The target was a tellurite methyltransferase from Lentibacillus, possibly a single domain of it.

Target sequence: MDIERLAYNIKYYREQNGWTQLQLADLMLVSRSVIAKWENGAVKPDIDALTRMSQLFHISLDRLVSNHRLRDDLMKDAEREYQAGLKPLDAETVALADYLMMHPDVKEQIYHVKDMPFKKQQSLFRLMNAMMQEFDLYHS

Starting nanobody, numbered sequentially along the chain: QVQLVESGGGLVQVGGSLRLSCVVSGSIDRLPLLGWYRQAPGKRREMVADITIFGDTNYAGSVKGRFTISRDNAKKTSYLQMNNVKPEDTGVYYCRLLSRGDYWGQGTQVTVSS

Folding the sequences together gives this model.
């Protein structure tokens, strides 16, 4: 279990539900400080806490604790298409590009975002990676 | 000791409506998550709906738009309004409280007939 990935996922799913750290703390019956420590990776939640979060977020425990990647077969064609005149792409960038190629409505919306400040683009990339993990859905 | 008691089950015709209630009693102050689950014969118990103390709701896809969960925090009660019921809604409906402990009611039978 990757504590840094878990910390990211806890924050991600809390924000997806529209909850503050204090609200999640109230639902979890812990202090806000405990939530903050979970979300920055300073403390690992125990199994009971993980189970409760999975139920509150309505996701499997596996999805909460795991690093779910795009399927490797979607990545091969995107890398081949981008190599001409481009720098080599890392796997996460290729996977995101594959997702966007398969979803033209999403691609159009994201295309406008690429002109945003780099910090905003980085936040969107993390969100898009989570979305692609949802669609790639561990169906191997 | 915490107890969850369901009521309101029974026979209902296809397309009809039924309202289930669950009263939480005992020495418990906080009810963070109240839910309803159901189990048809020979099938696994499945989530139908739940509701946080803040009023955030979640529904199984099979009941979304037909069922509504609500709660009355003063009465420590959750409600499941079942509208436009279908034969596949037949089963035993269980109330659930997720707090420091995980508590379940004994269940109430809902039977949908044509």
């Amino acid at each position: 279990m990757d504590i840094e990935r878990l910390a990211y996922n806890i924050k991600y799913y809390r924000e997806q539900n529209g909850w503050t750290q204090l609200q999640l703390a109230d639902l979890m019956l812990v202090s806000r400080s405990v939530i903050a420590k979970w979300e920055n990776g300073a403390v690992k939640p125990d199994i009971d806490a993980l189970t409760r979060m999975s139920q509150l977020f309505h996701i499997s425990l596996d999805r909460l604790v795991s690093n779910h990647r795009l399927r490797d077969d979607l990545m091969k064609d995107a890398e081949r298409e981008y190599q001409a005149g481009l720098k080599p792409l890392d796997a996460e960038t290729v996977a995101l590009a594959d997702y966007l190629m398969m979803h033209p409505d999403v691609k159009e919306q994201i295309y406008h975002v690429k002109d945003m400040p780099f910090k905003k683009q980085q936040s969107l990339f993390r969100l898009m990676n989570a979305m692609m993990q949802e669609f790639d859905l561990y169906h191997s | 000791q915490v107890q969850l008691v369901e009521s309101g089950g029974g026979l209902v015709q296809v397309g009809g409506s039924l309202r289930l209630s669950c009263v939480v009693s005992g020495s418990i102050d906080r009810l963070p998550l109240l839910g309803w689950y159901r189990q048809a014969p020979g099938k696994r118990r499945e989530m139908v709906a739940d509701i946080t103390i803040f009023g955030d709701t979640n529904y199984a896809g099979s009941v979304k738009g037909r069922f509504t969960i609500s709660r009355d925090n003063a009465k420590k009660t959750s409600y499941l309004q079942m509208n436009n019921v279908k034969p596949e809604d037949t089963g035993v409906y269980y109330c659930r409280l997720l707090s420091r402990g995980d508590y379940w009611g004994q269940g109430t039978q809902v039977t949908v007939s044509s």

All structures and binding effects described here came from computation rather than measurement.

The first variant, Asn58→Gln/Arg96→Ser, was compared with the starting nanobody as the reference. Asn58 in CDR2 had rested against the target's His58, and Arg96 in CDR3 had hydrogen-bonded to the target's Gln55. Predicted affinity fell sharply, and the complex could not be modelled with confidence. Serine was probably too short to reach Gln55, although the longer amide at position 58 may also have contributed.

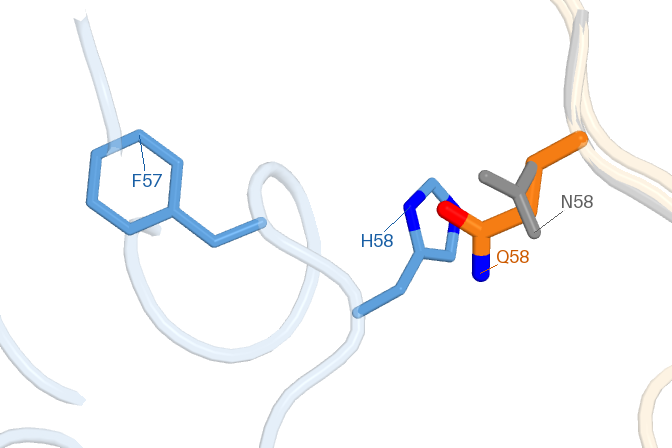
Asn58→Gln overlaid on the reference pose near target Phe57 and His58, with the old side chain gray, the new one orange and target residues blue. Each close-up shows one of several predicted models, with close polar atoms joined by dashes; the text goes by what most predictions agree on, which may be fewer bonds.

Thr52→Glu/Ser99→Tyr replaced a CDR2 threonine lying against target Leu27 and a CDR3 serine that only grazed target Leu29 and Arg52. The pair was predicted to impair binding severely and gave no reliable pose. A carboxylate beside a leucine may have been costly, or tyrosine may have needed more room than the serine site offered.

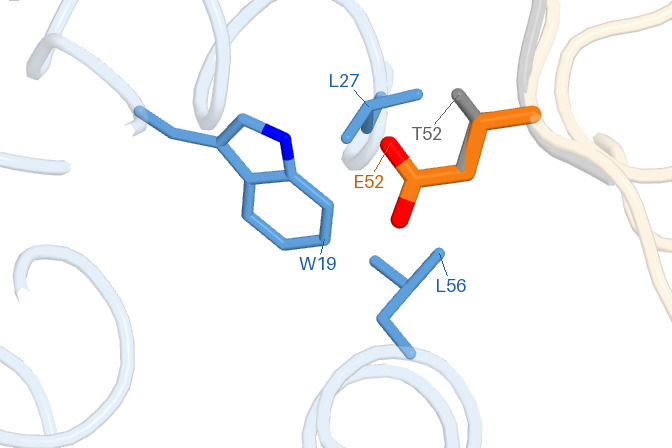
Thr52→Glu overlaid on the reference pose, with target Trp19, Leu27 and Leu56.

Arg30→Trp/Arg96→Met exchanged two arginines for hydrophobic residues. Arg30 in CDR1 had formed a salt bridge with target Asp26 while leaning on Leu29, and Arg96 had supplied the hydrogen bond to Gln55. A large fall in predicted affinity followed, leaving the binder's position uncertain. Tryptophan could not pair with an acid as arginine had, and methionine was a poor hydrogen-bond partner, so either loss could have been responsible.

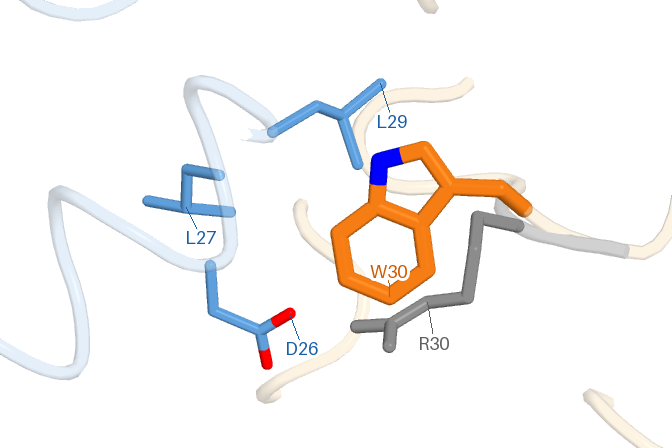
Arg30→Trp overlaid on the reference pose, with target Asp26, Leu27 and Leu29.

In Phe54→Gly/Leu98→Gly, two side chains were removed altogether. Phe54 in CDR2 had covered the target's helical residues Gln23, Asp26 and Leu27, while Leu98 in CDR3 had touched target Gln55. Predicted affinity dropped steeply, and no trustworthy complex emerged. The glycines presumably gave up buried surface and made both loops more flexible.

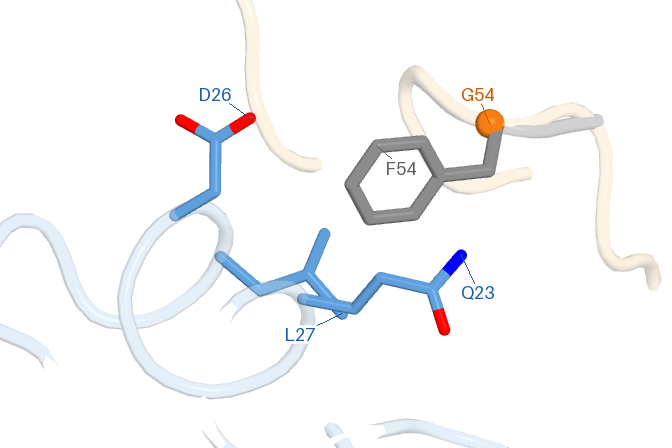
Phe54→Gly overlaid on the reference pose, with target Gln23, Asp26 and Leu27.

Arg96→Ile/Ser99→Lys altered CDR3 at its hydrogen bond to target Gln55 and its light contact with target Leu29 and Arg52. These replacements were predicted to impair binding greatly, with no dependable placement of the binder. Isoleucine had no polar group to offer Gln55, and lysine may have brought a positive charge too close to Arg52.

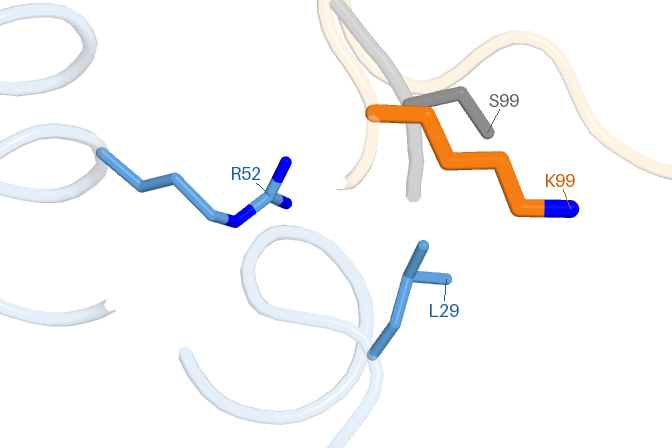
Ser99→Lys overlaid on the reference pose, with target Leu29 and Arg52.

Phe54→Gly/Arg100→Ser took away the ring over target Gln23, Asp26 and Leu27 and shortened the CDR3 arginine that had lain against target Leu29. Predicted affinity fell far below that of the reference, and the pose was unresolved. Both variants with Gly54 had now fared poorly, which suggested a need for the ring, though each carried a second replacement.

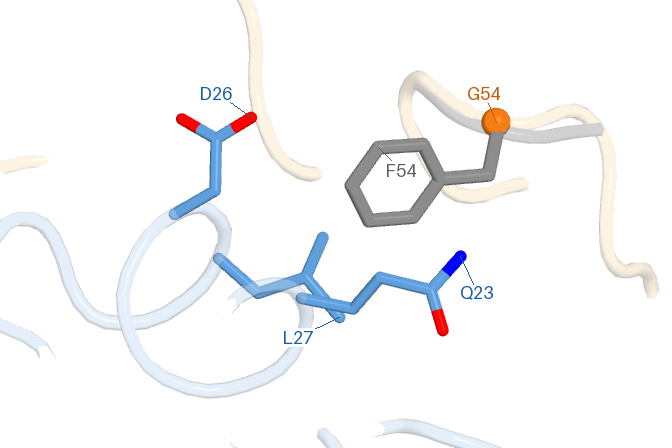
Phe54→Gly overlaid on the reference pose beside target Gln23, Asp26 and Leu27.

Next came Asp50→Thr/Leu98→Gln. Asp50 in CDR2 had both touched and hydrogen-bonded to target His58, a loop residue, and Leu98 had sat against target Gln55. The variant was predicted to impair binding heavily and yielded no convincing complex. Threonine may have lacked the reach and charge to hold the histidine, while glutamine made position 98 more polar.

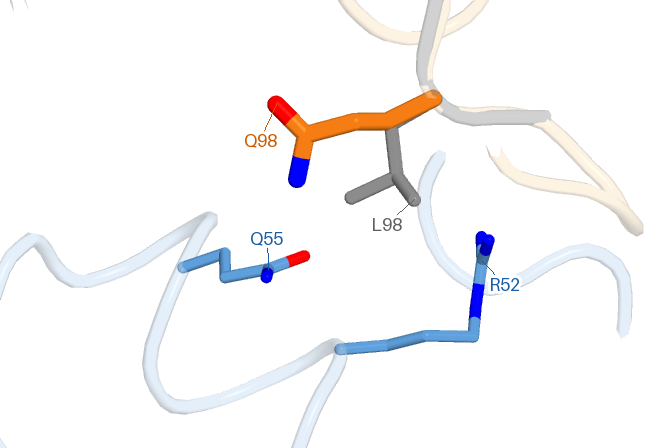
Leu98→Gln overlaid on the reference pose, with target Arg52 and Gln55.

Pro32→Val/Arg96→Tyr changed the CDR1 proline lying against target Leu27 and Leu29, along with the arginine bonded to target Gln55. Predicted affinity was essentially unchanged, and the reference was kept. Val32 touched the same leucines, and Tyr96 both hydrogen-bonded to Gln55 and rested against it. Elsewhere, binder Leu33 lost contact with target Leu56, and binder Thr52 with target Leu27, perhaps offsetting any gain. Position 96 apparently needed no positive charge: a long side chain able to hydrogen-bond could serve, a description that fitted neither serine, methionine nor isoleucine.

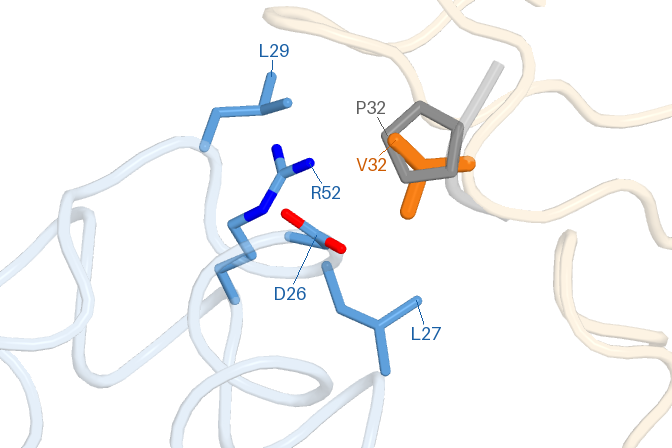
Pro32→Val, with target Asp26, Leu27, Leu29 and Arg52.

Asp50→Ser/Leu98→Ile revisited the aspartate bonded to target His58 and the leucine against target Gln55. Again predicted affinity fell a long way, without a credible pose. Serine, like threonine, may have been an inadequate substitute for the carboxylate. Isoleucine kept position 98 hydrophobic, but its branch next to the backbone may have fitted poorly.

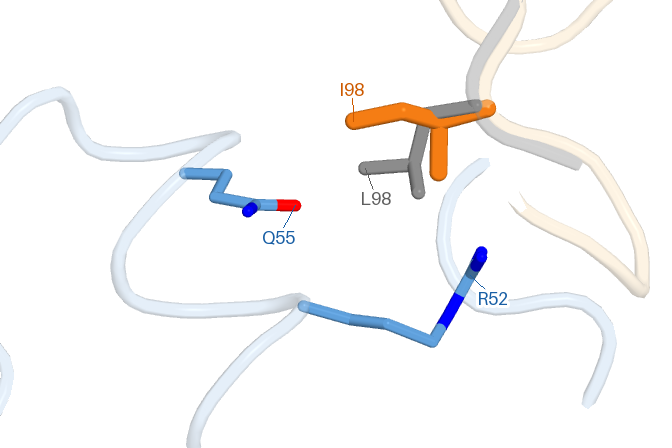
Leu98→Ile overlaid on the reference pose, with target Arg52 and Gln55.

Arg30→Asn/Thr52→Ser shortened the arginine that had engaged target Asp26 and Leu29, and trimmed a methyl group from the threonine against target Leu27. Together they were predicted to impair binding markedly, and the modelled arrangement was unreliable. Asparagine had neither the length nor the charge of arginine, and serine probably offered Leu27 less nonpolar surface.

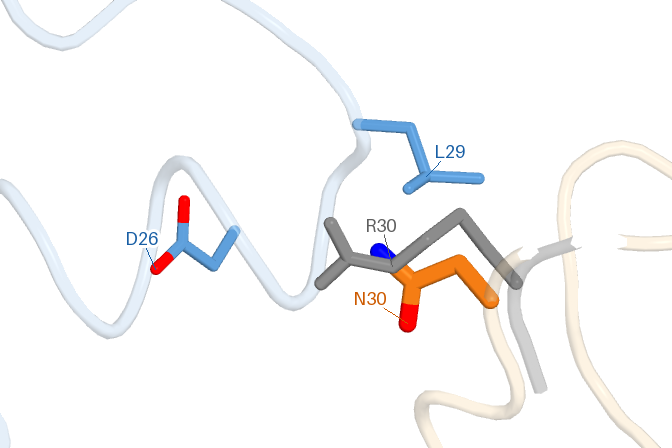
Arg30→Asn, with target Asp26 and Leu29.

Asp56→Glu/Arg100→Lys preserved the charge at both positions. Asp56 in CDR2 had hydrogen-bonded to target Trp19, a loop residue, and nestled against it, while Arg100 had touched target Leu29. Predicted affinity fell, though less drastically than in the preceding variant. Glu56 kept the hydrogen bond but lost the close packing, and Lys100 still reached Leu29. The extra methylene at position 56 may have loosened the fit, although an effect of the lysine could not be excluded.

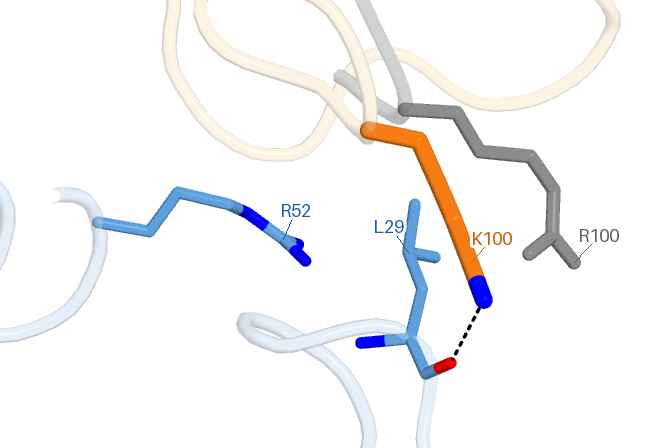
Arg100→Lys, with target Leu29 and Arg52.

Leu98→Lys/Ser99→Lys placed adjacent positive charges in CDR3, where leucine had met target Gln55 and serine had brushed target Leu29 and Arg52. The result was a steep fall in predicted affinity and no well-defined complex. Repulsion from Arg52 was a plausible cause, consistent with the earlier variant carrying Lys99.

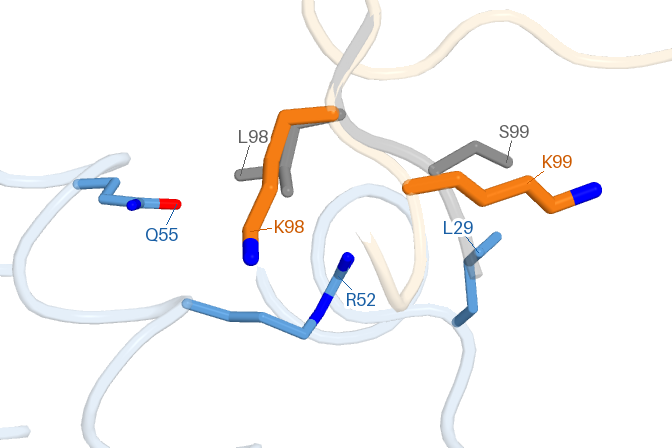
Leu98→Lys/Ser99→Lys overlaid on the reference pose, with target Leu29, Arg52 and Gln55.

Leu98→Met/Arg100→Trp changed the CDR3 residues that had touched target Gln55 and Leu29, respectively. Predicted affinity rose, and this variant became the reference. Met98 extended across target Arg52, Gln55 and Leu56, while Trp100 lay against Leu29. A flexible, unbranched, nonpolar chain seemed to suit this helical surface better than the other residues tried at position 98. The indole offered Leu29 a broad hydrophobic face and removed a positive charge near Arg52. Either replacement could have produced the gain.

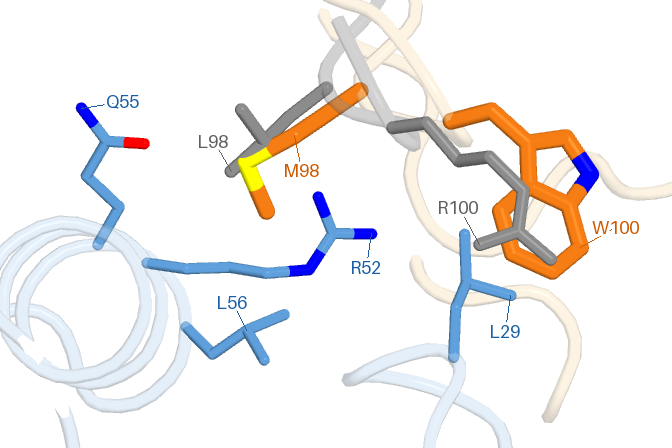
Leu98→Met/Arg100→Trp, with target Leu29, Arg52, Gln55 and Leu56.

Arg30→Asn/Met98→Leu was built on the new reference, in which Arg30 touched target Leu29 without its salt bridge and Met98 spanned target Arg52, Gln55 and Leu56. It was predicted to impair binding strongly, and no pose could be trusted. Leucine probably surrendered methionine's wider reach. It had been tolerated in the starting design, however, so suspicion also fell on Asn30.

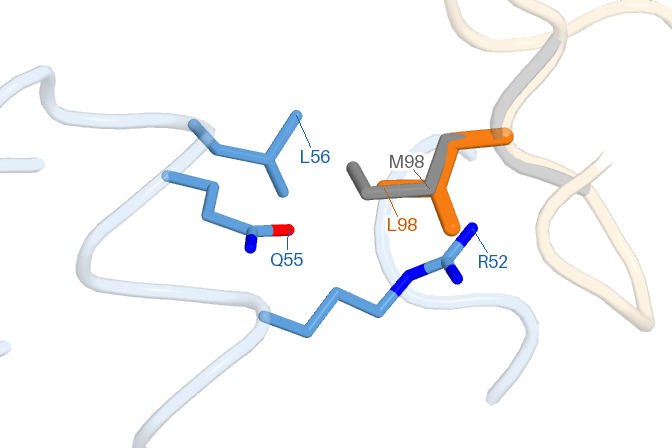
Met98→Leu overlaid on the reference pose, with target Arg52, Gln55 and Leu56.

Arg30→Tyr/Asn58→Ile replaced the arginine against target Leu29 and the asparagine against target His58. Predicted affinity declined sharply, with the binder's placement left in doubt. Tyrosine removed the positive charge near target Asp26, which may have mattered even without a direct salt bridge. The branched isoleucine may also have sat awkwardly against the histidine.

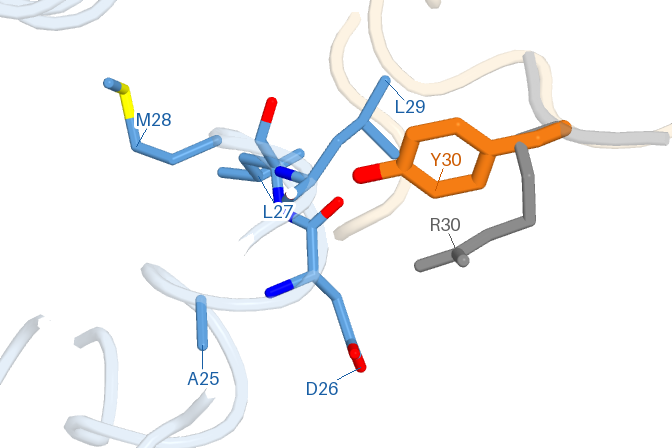
Arg30→Tyr overlaid on the reference pose, with target Ala25, Asp26, Leu27, Met28 and Leu29.

Leu33→Gly/Phe54→Tyr removed the CDR1 side chain touching target Leu56 and added a hydroxyl to the ring that, in this reference, lay on target Gln23 and Leu27. The combination was predicted to impair binding substantially and produced no reliable model. Glycine may have left a cavity or loosened CDR1, or the hydroxyl may have been hard to accommodate against the helix.

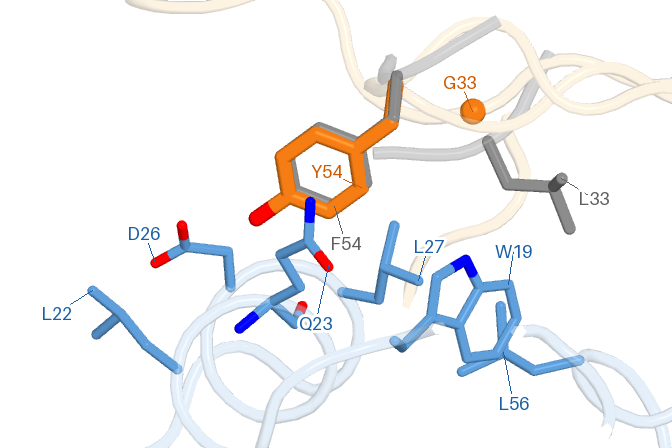
Leu33→Gly/Phe54→Tyr overlaid on the reference pose, with target Trp19, Leu22, Gln23, Asp26, Leu27 and Leu56.

Leu33→Val/Asn58→Tyr shortened the leucine against target Leu56 and put an aromatic ring in place of the asparagine against target His58. The pair was predicted to improve binding and was carried forward as the reference, retaining Met98 and Trp100. Val33 made only faint contact with target Leu27 and Leu56, Tyr58 lay against the histidine, and the salt bridge from Arg30 to target Asp26 reappeared. A flat ring may have matched the imidazole better than glutamine or isoleucine, but its contribution could not be separated from that of valine.

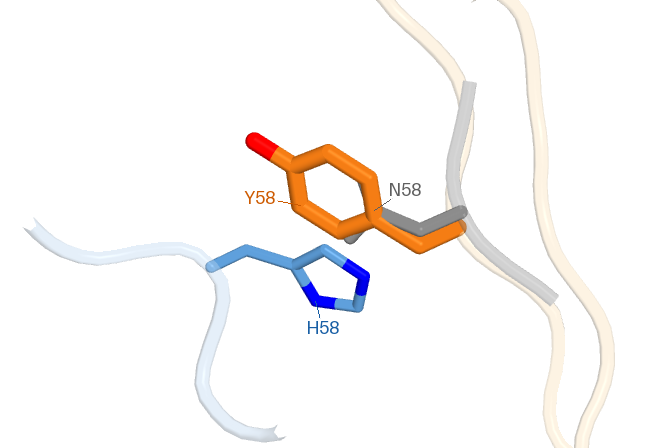
Asn58→Tyr, with target His58.

Arg30→Leu/Asp56→Trp substituted hydrophobic residues for the arginine engaging target Asp26 and Leu29 and the aspartate that touched and hydrogen-bonded to target Trp19. Predicted affinity fell greatly, and the complex could not be placed with confidence. Leucine could form no salt bridge, while tryptophan lacked aspartate's hydrogen-bond acceptors and may have crowded Trp19.

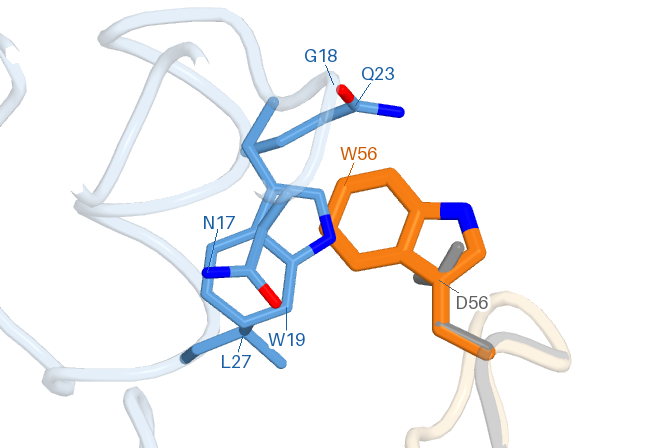
Arg30→Leu/Asp56→Trp is represented by Asp56→Trp overlaid on the reference pose, with target Asn17, Gly18, Trp19, Gln23 and Leu27.

The best design overall carried Leu33→Val/Asn58→Tyr/Leu98→Met/Arg100→Trp. Its predicted affinity was higher than that of the starting nanobody, and its interface was modelled with confidence, including a backbone hydrogen bond between binder Ser99 and target Arg52.

Final sequence: QVQLVESGGGLVQVGGSLRLSCVVSGSIDRLPVLGWYRQAPGKRREMVADITIFGDTYYAGSVKGRFTISRDNAKKTSYLQMNNVKPEDTGVYYCRLMSWGDYWGQGTQVTVSS

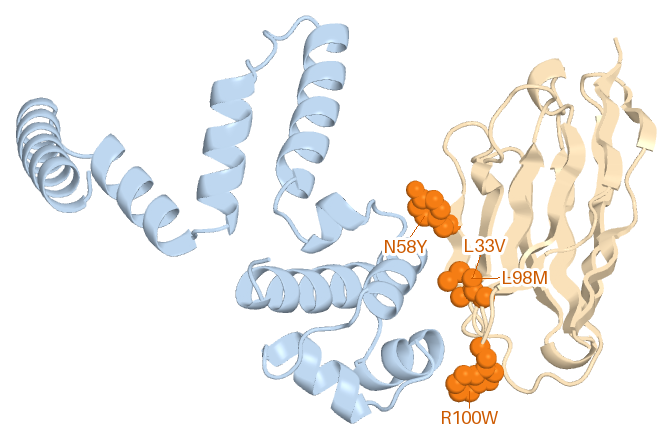
The whole final complex, with the target pale blue, the binder pale orange and side chains that differ from the start as orange spheres.

Because replacements always came in pairs, the preferences at individual positions remained inferences. The predictions favored nonpolar coverage of the target's leucines: binder Pro32, Thr52 and Phe54 around Leu27, Pro32 and Trp100 on Leu29, and the flexible Met98 reaching Leu56 along with Arg52 and Gln55. Valine was tolerated at position 32 and was part of a predicted gain at position 33.

Around those contacts, the predictions favored specific polar partners. These were binder Arg30 for target Asp26, the short Asp56 for target Trp19, and Asp50 for target His58, with the aromatic Tyr58 alongside. Target Gln55 was best served by a long hydrogen-bonding residue at position 96, either arginine or tyrosine.

The predictions argued against replacing Arg30, Asp50, Thr52, Phe54 or Asp56, since every variant that did so fared worse. They also disfavored glycine at packing positions, short or nonpolar residues at position 96, bulky replacements for Ser99, and lysine at positions 98 and 99 near the target's Arg52.